The starting design is a nanobody directed at a peptidase S24-like protein from Pseudonocardiaceae.

Target sequence: MKSLGRWPWRRLLVRGPSMVPTLRDRDVVLLRLRGSVRQGDVALVRWAQRPGQLSVKRALRRDGDGWHVEGDNAFGSTDSRELGPAEVLGVIRWRLWPKPGRLR

Starting binder: EVQLVESGGRLVRTGGSLRLSCAASGYTFDFYAMGWFRQAPGKEREVVAAISAGVDVTWYADSVKGRFTISRDNAKNTVYLQMNSLKPEDTAVYYCAREDPGVVWFNREENYAYWGQGTQVTVSS

Structure prediction before any mutation:
């Protein structure tokens, strides 16, 4: 249920290389807070054991109350393979800058 | 250039409340995490509270959890620290800081590159 009067869209600056080639460092994306996540969506996530850290990863499958997520970058991503299931905070389907477009 | 200007520090009595503000300029405010830090005389600076970019995820040091609240107003480029139930041990210079780009841990001091000049909070008995 959406909160009355709250706008669910945010601009988000991508940090680091873990989603290359889908998203690159400093890409600006459109985040939808509290959106329904589906298999294959890119999502903003967190792990309870890392409360001061947020990450952008791909949601691959439901895992308990959260999601097993992985970075798209074959050369480096710290994700559910090491950290277990993550909590999804929002869904990302569009890059806004520098090359506007729908994410694959 | 990044500028951070804290305000609102003053003398308050034990049990009192105080709200600090930090006005930010020179960058796209909503892309960066913001933090409040404090340094008491003779002690190392410590992170007090932090708030993420993009979403309203907050983090608090154990010593202030339940008493302090960090918030941000992206329309006003301002981050706030509401301090309730103040104790003498909260006496310190309080600093606002902005995270360094490309760093993922918003609750760690080494990940902050831009700092305000600080505002003094003094809690009397």
């Amino acid at each position: 249920m959406k909160s009355l009067g709250r706008w669910p869209w945010r601009r988000l600056l991508v940090r680091g290389p873990s989603m290359v080639p889908t998203l690159r460092d400093r890409d600006v994306v459109l985040l939808r807070l509290r959106g329904s996540v589906r298999q294959g969506d890119v999502a903003l996530v967190r792990w309870a054991q890392r409360p001061g850290q947020l990450s952008v990863k791909r949601a691959l499958r439901r895992d308990g109350d959260g999601w097993h997520v992985e970075g798209d970058n074959a050369f480096g991503s710290t994700d559910s393979r090491e950290l277990g299931p993550a909590e999804v905070l929002g869904v990302i389907r569009w890059r806004l800058w520098p090359k506007p477009g729908r994410l694959r | 250039e990044v500028q951070l200007v804290e305000s609102g520090g003053r003398l308050v009595r034990t049990g009192g409340s105080l709200r600090l503000s930090c006005a930010a300029s020179g960058y796209t405010f909503d892309f960066y995490a913001m933090g409040w830090f404090r340094q008491a005389p003779g002690k190392e600076r410590e992170v007090v509270a932090a708030i993420s970019a993009g979403v309203d995820v907050t983090w608090y040091a154990d010593s202030v959890k339940g008493r302090f609240t960090i918030s941000r107003d992206n329309a006003k480029n301002t981050v706030y620290l509401q301090m309730n139930s103040l104790k003498p041990e909260d006496t310190a210079v309080y600093y606002c800081a902005r995270e360094d780009p490309g760093v993922v841990w918003f609750n760690r001091e080494e990940n902050y590159a831009y700092w305000g000049q600080g505002t003094q909070v003094t809690v009397s008995s």

Every structure here is predicted, and every verdict on binding is inferred from those models rather than measured. Residues are numbered sequentially along each chain, not by an antibody scheme.

All three binding loops meet the target. In CDR1, Asp30 forms a salt bridge with target Arg11, while Phe31 lies against target Arg11, Leu13 and Val28. In CDR2, Ser52, Val55 and Trp59 cover target Leu33, Leu44, Pro51 and Leu54 between them. In CDR3, Glu99 pairs with target Arg15, and residues 104 to 107 follow the target loop around Gly52 and Gln53. This design is the first incumbent, the best so far, on which each mutant is built and against which it is judged.

The first mutant has tyrosine in place of Gly102, a CDR3 residue that only grazes target Arg15. Assessed in the model, it performs about like the incumbent, which stays. The tyrosine rests against target Arg26 and hydrogen-bonds to it, so an added contact need not mean a better design.

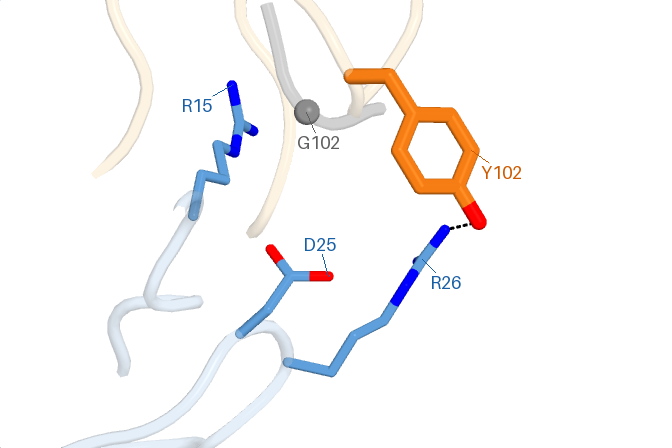
Tyrosine (orange) in place of Gly102 (gray), with target Arg15, Asp25 and Arg26 (blue). Each close-up shows one of several predicted models, with close polar atoms joined by dashes; a bond that most other predictions lack is treated as absent in the text.

Next come leucine in place of Tyr32 and arginine in place of Gly54. Tyr32 brushes target Leu13 and Arg15, and Gly54 brushes target Arg10, Leu12, Leu31 and Leu33. I'd call the pair a predicted loser. No reliable pose emerges. A long, positive side chain may fit poorly among leucines and another arginine, but either mutation could be responsible.

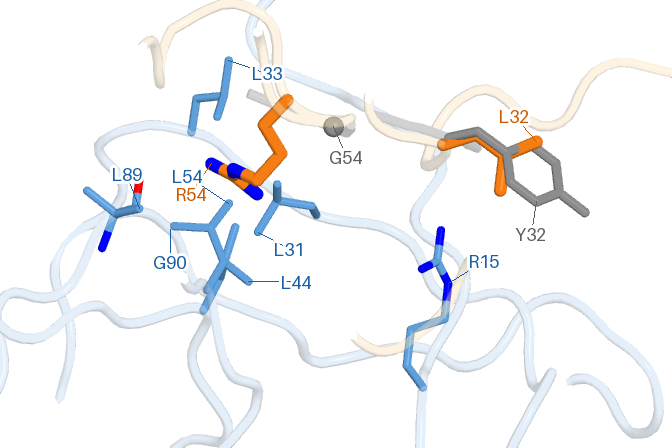
Arginine in place of Gly54 and leucine in place of Tyr32, overlaid on the incumbent's pose near target Arg15, Leu31, Leu33 and Leu44.

Asparagine in place of Asp56, which has no steady contact, is combined with leucine in place of Glu99, the partner of target Arg15. The prediction is that this mutant probably binds less tightly. Its placement is uncertain. Leucine cannot form the salt bridge, though that may not be the cause, since each mutation removes a negative charge facing an arginine-rich target.

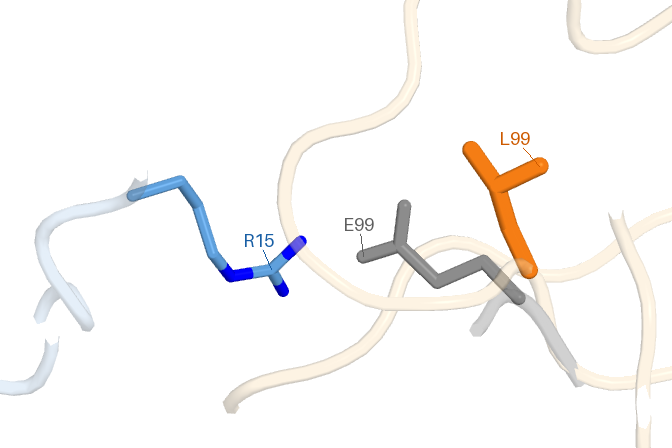
Leucine in place of Glu99, overlaid on the incumbent's pose beside target Arg15.

Asparagine in place of Val55 changes a residue that sits against target Leu33 and Leu44. Relative to the incumbent, this makes a poorer predicted binder. The model cannot place it with confidence, but a polar amide is plausibly a bad match for a patch of leucines.

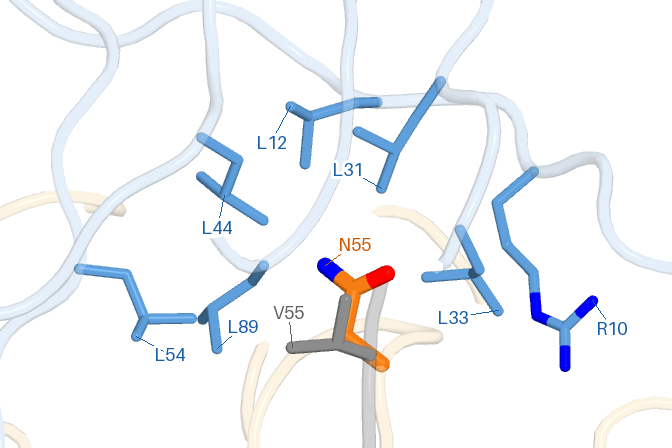
Asparagine in place of Val55, overlaid on the incumbent's pose among target Leu33, Leu44 and Leu54.

In CDR3, valine goes in place of Pro101, which has no consistent contact, and glycine in place of Val104, which touches target Gln53. The expected effect on affinity is strongly beneficial, and this mutant becomes the incumbent. Val101 meets target Arg15, and Gly104 makes a backbone-to-backbone hydrogen bond with target Leu54. Between them, Val103 gains a similar bond with target Leu13 and settles against target Leu12 and Leu54. Target Arg15 loses its salt bridge to Glu99 and its hydrogen bond to Phe31. The loop seems freed to lie closer along the target, although neither mutation can be credited alone.

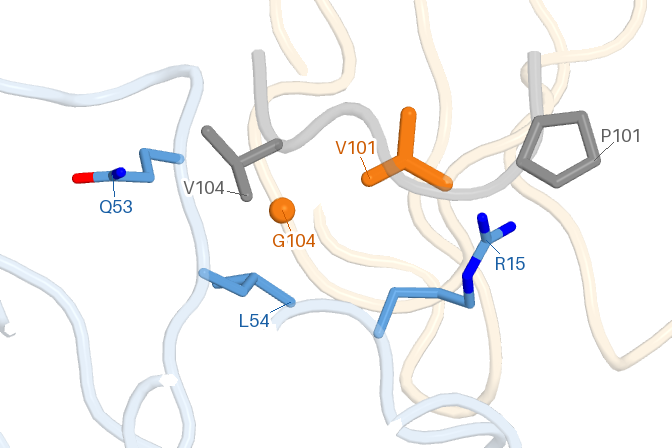
Valine in place of Pro101 and glycine in place of Val104, with target Arg15, Gln53 and Leu54.

Another mutant carries tryptophan in place of Phe31, which covers target Arg11, Leu13 and Val28, and leucine in place of Ala53, which just reaches target Leu12. The computed call is far worse. Leu53 now leans on target Leu12, but Trp31 lies on target Arg10 and Arg11, away from the hydrophobic pair, and Phe106 loses target Gln53. The combined bulk may shift the binder out of position.

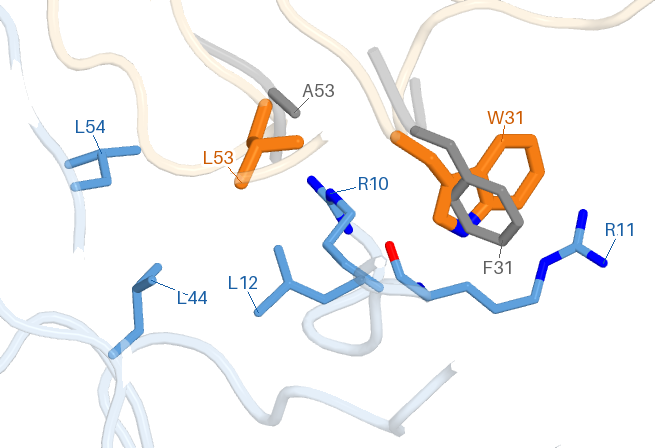
Tryptophan in place of Phe31 and leucine in place of Ala53 near target Arg10, Arg11 and Leu12, with the old binder overlaid on the new pose.

Asparagine goes in place of Gly102, which now skims target Leu13 and Arg15. As modelled, the mutant underperforms the incumbent. Asn102 makes only glancing contact with target Arg15, Gly16 and Asp25. Val57 gains target Leu54, but Val103 loses its backbone bond to target Leu13, suggesting that a side chain here disturbs the loop's new seating.

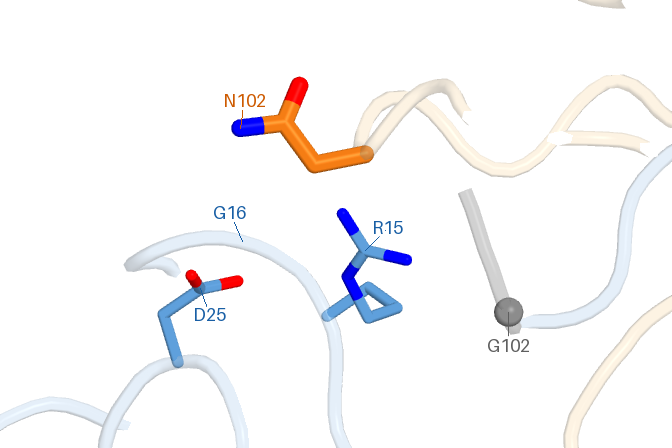
Asparagine in place of Gly102 near target Arg15, Gly16 and Asp25, with the old binder overlaid on the new pose.

Tyrosine in place of that same Gly102 is then tried on the current incumbent. I'd call it a predicted loser by a wide margin. The ring hardly reaches target Leu13, while Val103 loses target Leu54 and Phe106 loses target Gln53. This mutation was neutral earlier, so the reseated loop probably leaves less room. A verdict depends on the surrounding sequence.

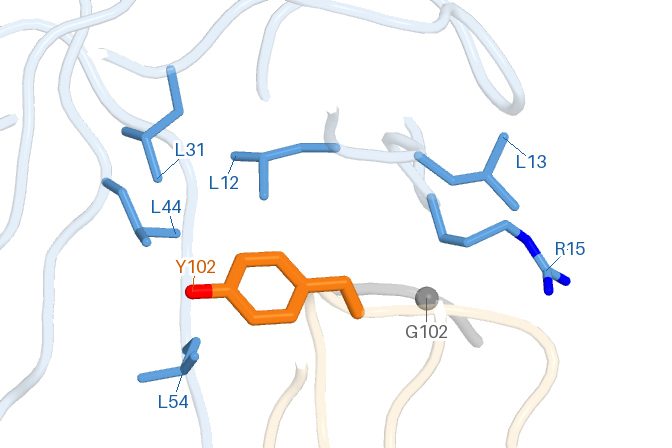
Tyrosine in place of Gly102, with target Leu12, Leu13, Arg15 and Leu54.

Glycine in place of Ser52 alters a CDR2 residue in faint contact with target Leu54. Going by the model, it probably leaves the binder holding less tightly. The faint contact persists and Val57 gains the same leucine, so the contacts do not explain the result.

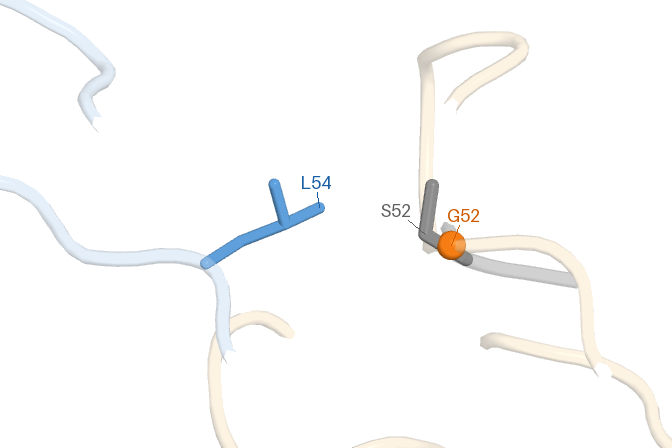
Glycine in place of Ser52, beside target Leu54.

Leucine goes in place of Phe31, whose ring still lies on target Arg11, Leu13 and Val28. Relative to the incumbent, this makes a better predicted binder, and it is carried forward. The binder's Leu31 keeps target Arg11 and trades the other contacts for target Leu12. A smaller hydrophobic side chain may fit this strand more comfortably.

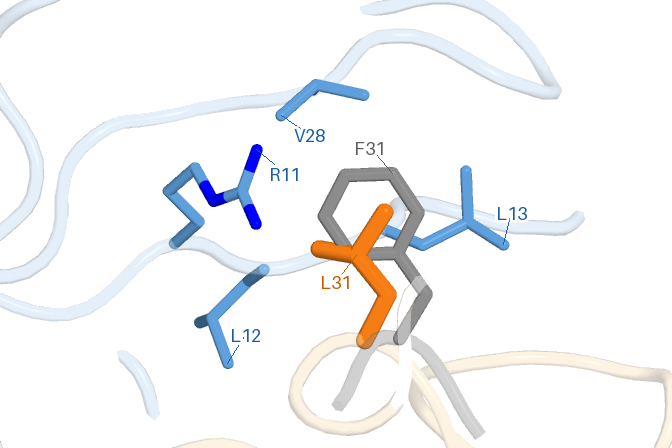
Leucine in place of Phe31, with target Arg11, Leu12, Leu13 and Val28.

Leucine in place of Trp105 changes a residue spanning target Arg50, Gly52 and Gln53. The expected effect on affinity is detrimental. Leu105 retains only target Gln53, presumably because it lacks the broad, flat face needed to cover that loop.

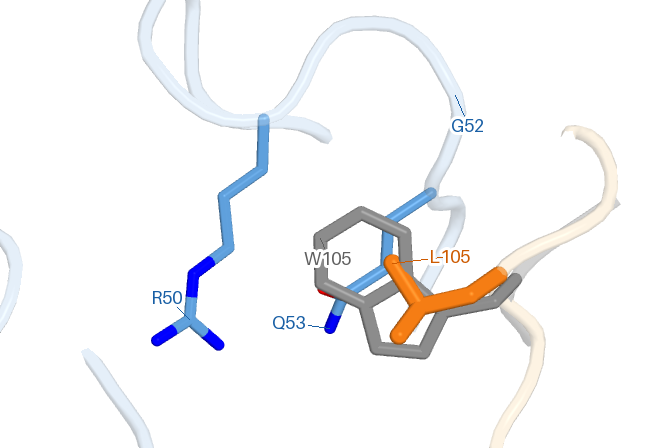
Leucine in place of Trp105, with target Arg50, Gly52 and Gln53.

Isoleucine in place of Asp30, the salt-bridge partner of target Arg11, comes with aspartate in place of Val55, which touches target Leu33 and Leu44. The computed call is far worse, and no dependable pose results. One mutation removes a charge pair and the other brings a charge toward leucines. Both could hurt, and the second echoes the earlier asparagine at 55.

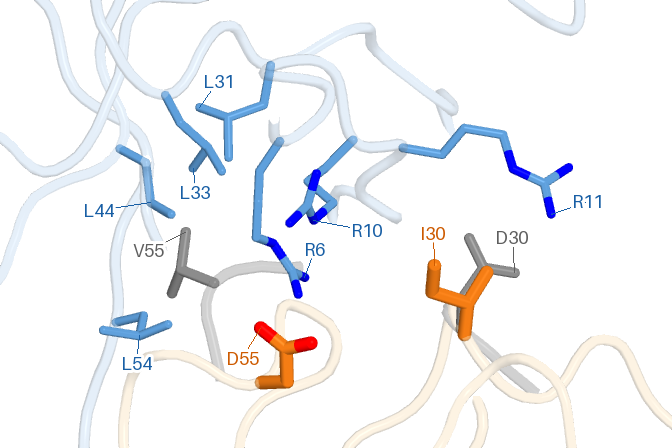
Isoleucine in place of Asp30 and aspartate in place of Val55, overlaid on the incumbent's pose near target Arg11, Leu33 and Leu44.

Glutamine in place of Thr28, which grazes target Arg11, accompanies glutamate in place of Val57, which by now rests on target Leu54. Assessed by prediction, the mutant falls far short of the incumbent. Its pose is too uncertain to read. A carboxylate against leucine is a reasonable suspect, but its effect is not isolated.

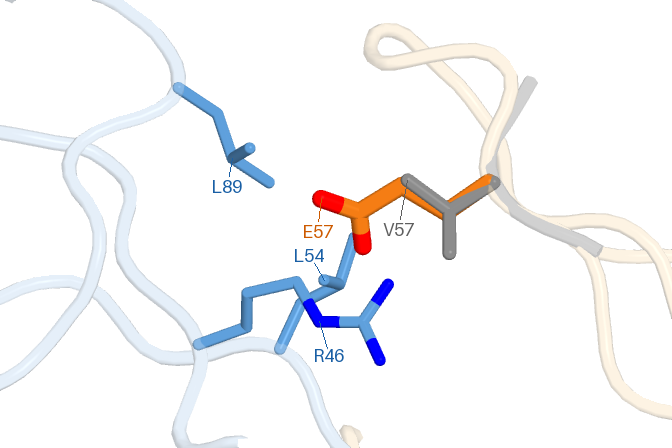
Glutamate in place of Val57, overlaid on the incumbent's pose near target Arg46, Leu54 and Leu89.

Tryptophan goes in place of both the binder's Leu31, which touches target Arg11 and Leu12, and Val57, which touches target Leu54. I'd call this a heavy loss for predicted binding. Trp31 contacts target Arg11 and Val28, Trp57 spreads over target Arg46, Pro51 and Leu54, and Val55 gains target Leu54. These contacts do not account for the drop. Both mutants containing Trp31 fare badly, which casts suspicion on it, though each has another mutation too.

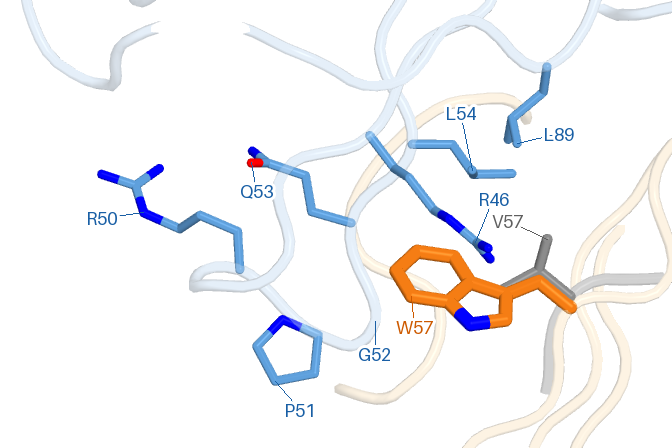
Tryptophan in place of Val57, with target Arg46, Pro51 and Leu54.

Alanine in place of Gly54, whose backbone now hydrogen-bonds to target Arg10, is paired with aspartate in place of Glu99, which no longer has a steady partner. The model says this mutant probably binds more tightly, and it becomes the incumbent. Ala54 keeps the hydrogen bond and Asp99 remains unengaged, while Asp56 gains target Leu4 and Val55 loses target Leu33. A subtle adjustment of the loops is plausible, but the contacts single out neither mutation.

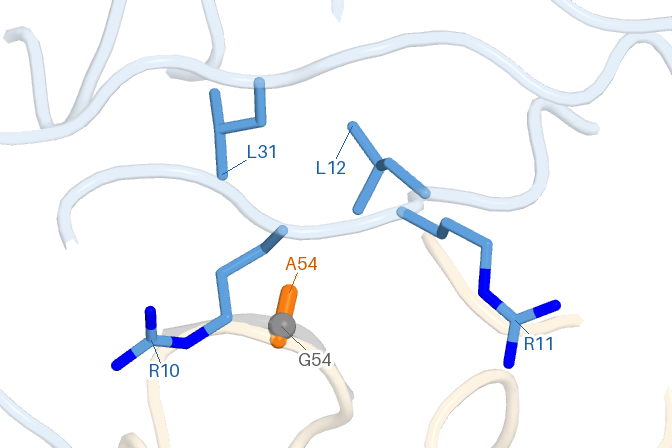
Alanine in place of Gly54, with target Arg10, Arg11, Leu12 and Leu31.

Tyrosine in place of Gly104 comes with tryptophan in place of Phe106. Gly104 bonds to the backbone of target Leu54, and Phe106 bonds to that of target Gly52 while lying across target residues 52 to 54. Relative to the incumbent, the pair makes a poorer predicted binder. Tyr104 hydrogen-bonds to target Arg50 and touches target Gln53, and the binder's Leu31 gains target Val28. However, Trp106 touches only target Gly52, both backbone bonds disappear, and Ser52 and Trp59 lose their packing. The larger rings likely hold the binder off the target loop.

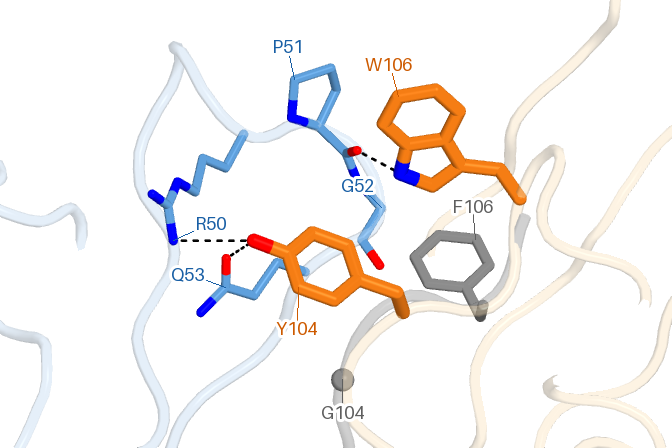
Tyrosine in place of Gly104 and tryptophan in place of Phe106 near target Arg50, Pro51, Gly52 and Gln53, with the old binder overlaid on the new pose.

The best design of the series carries Leu31, Ala54, Asp99, Val101 and Gly104. It ranks far above the start in predicted binding, and its interface is modelled with confidence.

Final binder: EVQLVESGGRLVRTGGSLRLSCAASGYTFDLYAMGWFRQAPGKEREVVAAISAAVDVTWYADSVKGRFTISRDNAKNTVYLQMNSLKPEDTAVYYCARDDVGVGWFNREENYAYWGQGTQVTVSS

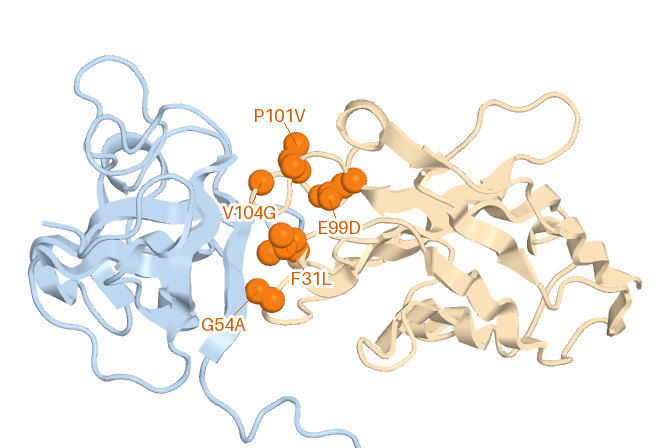
The final complex, with the target pale blue, the binder pale orange and the side chains that differ from the start as orange spheres.

The predictions favor a binder whose CDR3 lies backbone to backbone with the target loop from Arg50 to Leu54. That arrangement goes with glycine at 102 and 104, valine at 101, Val103 among target Leu12, Leu44 and Leu54, and the rings of Trp105 and Phe106 across the loop. Elsewhere they favor modest hydrophobic side chains at binder positions 31, 55 and 57, serine at 52 and a small residue at 54. Acidic residues meet the target's arginines in the final model, Asp30 with Arg11 and Asp100 with Arg26, though neither is tested alone.

The predictions disfavor a polar residue at binder position 55, asparagine or tyrosine at 102 once CDR3 is closely seated, and shrinking Trp105 to leucine. On the weaker evidence of paired mutations, they also argue against charge at 54 or 57, tryptophan at 31, and extra bulk at 104 and 106.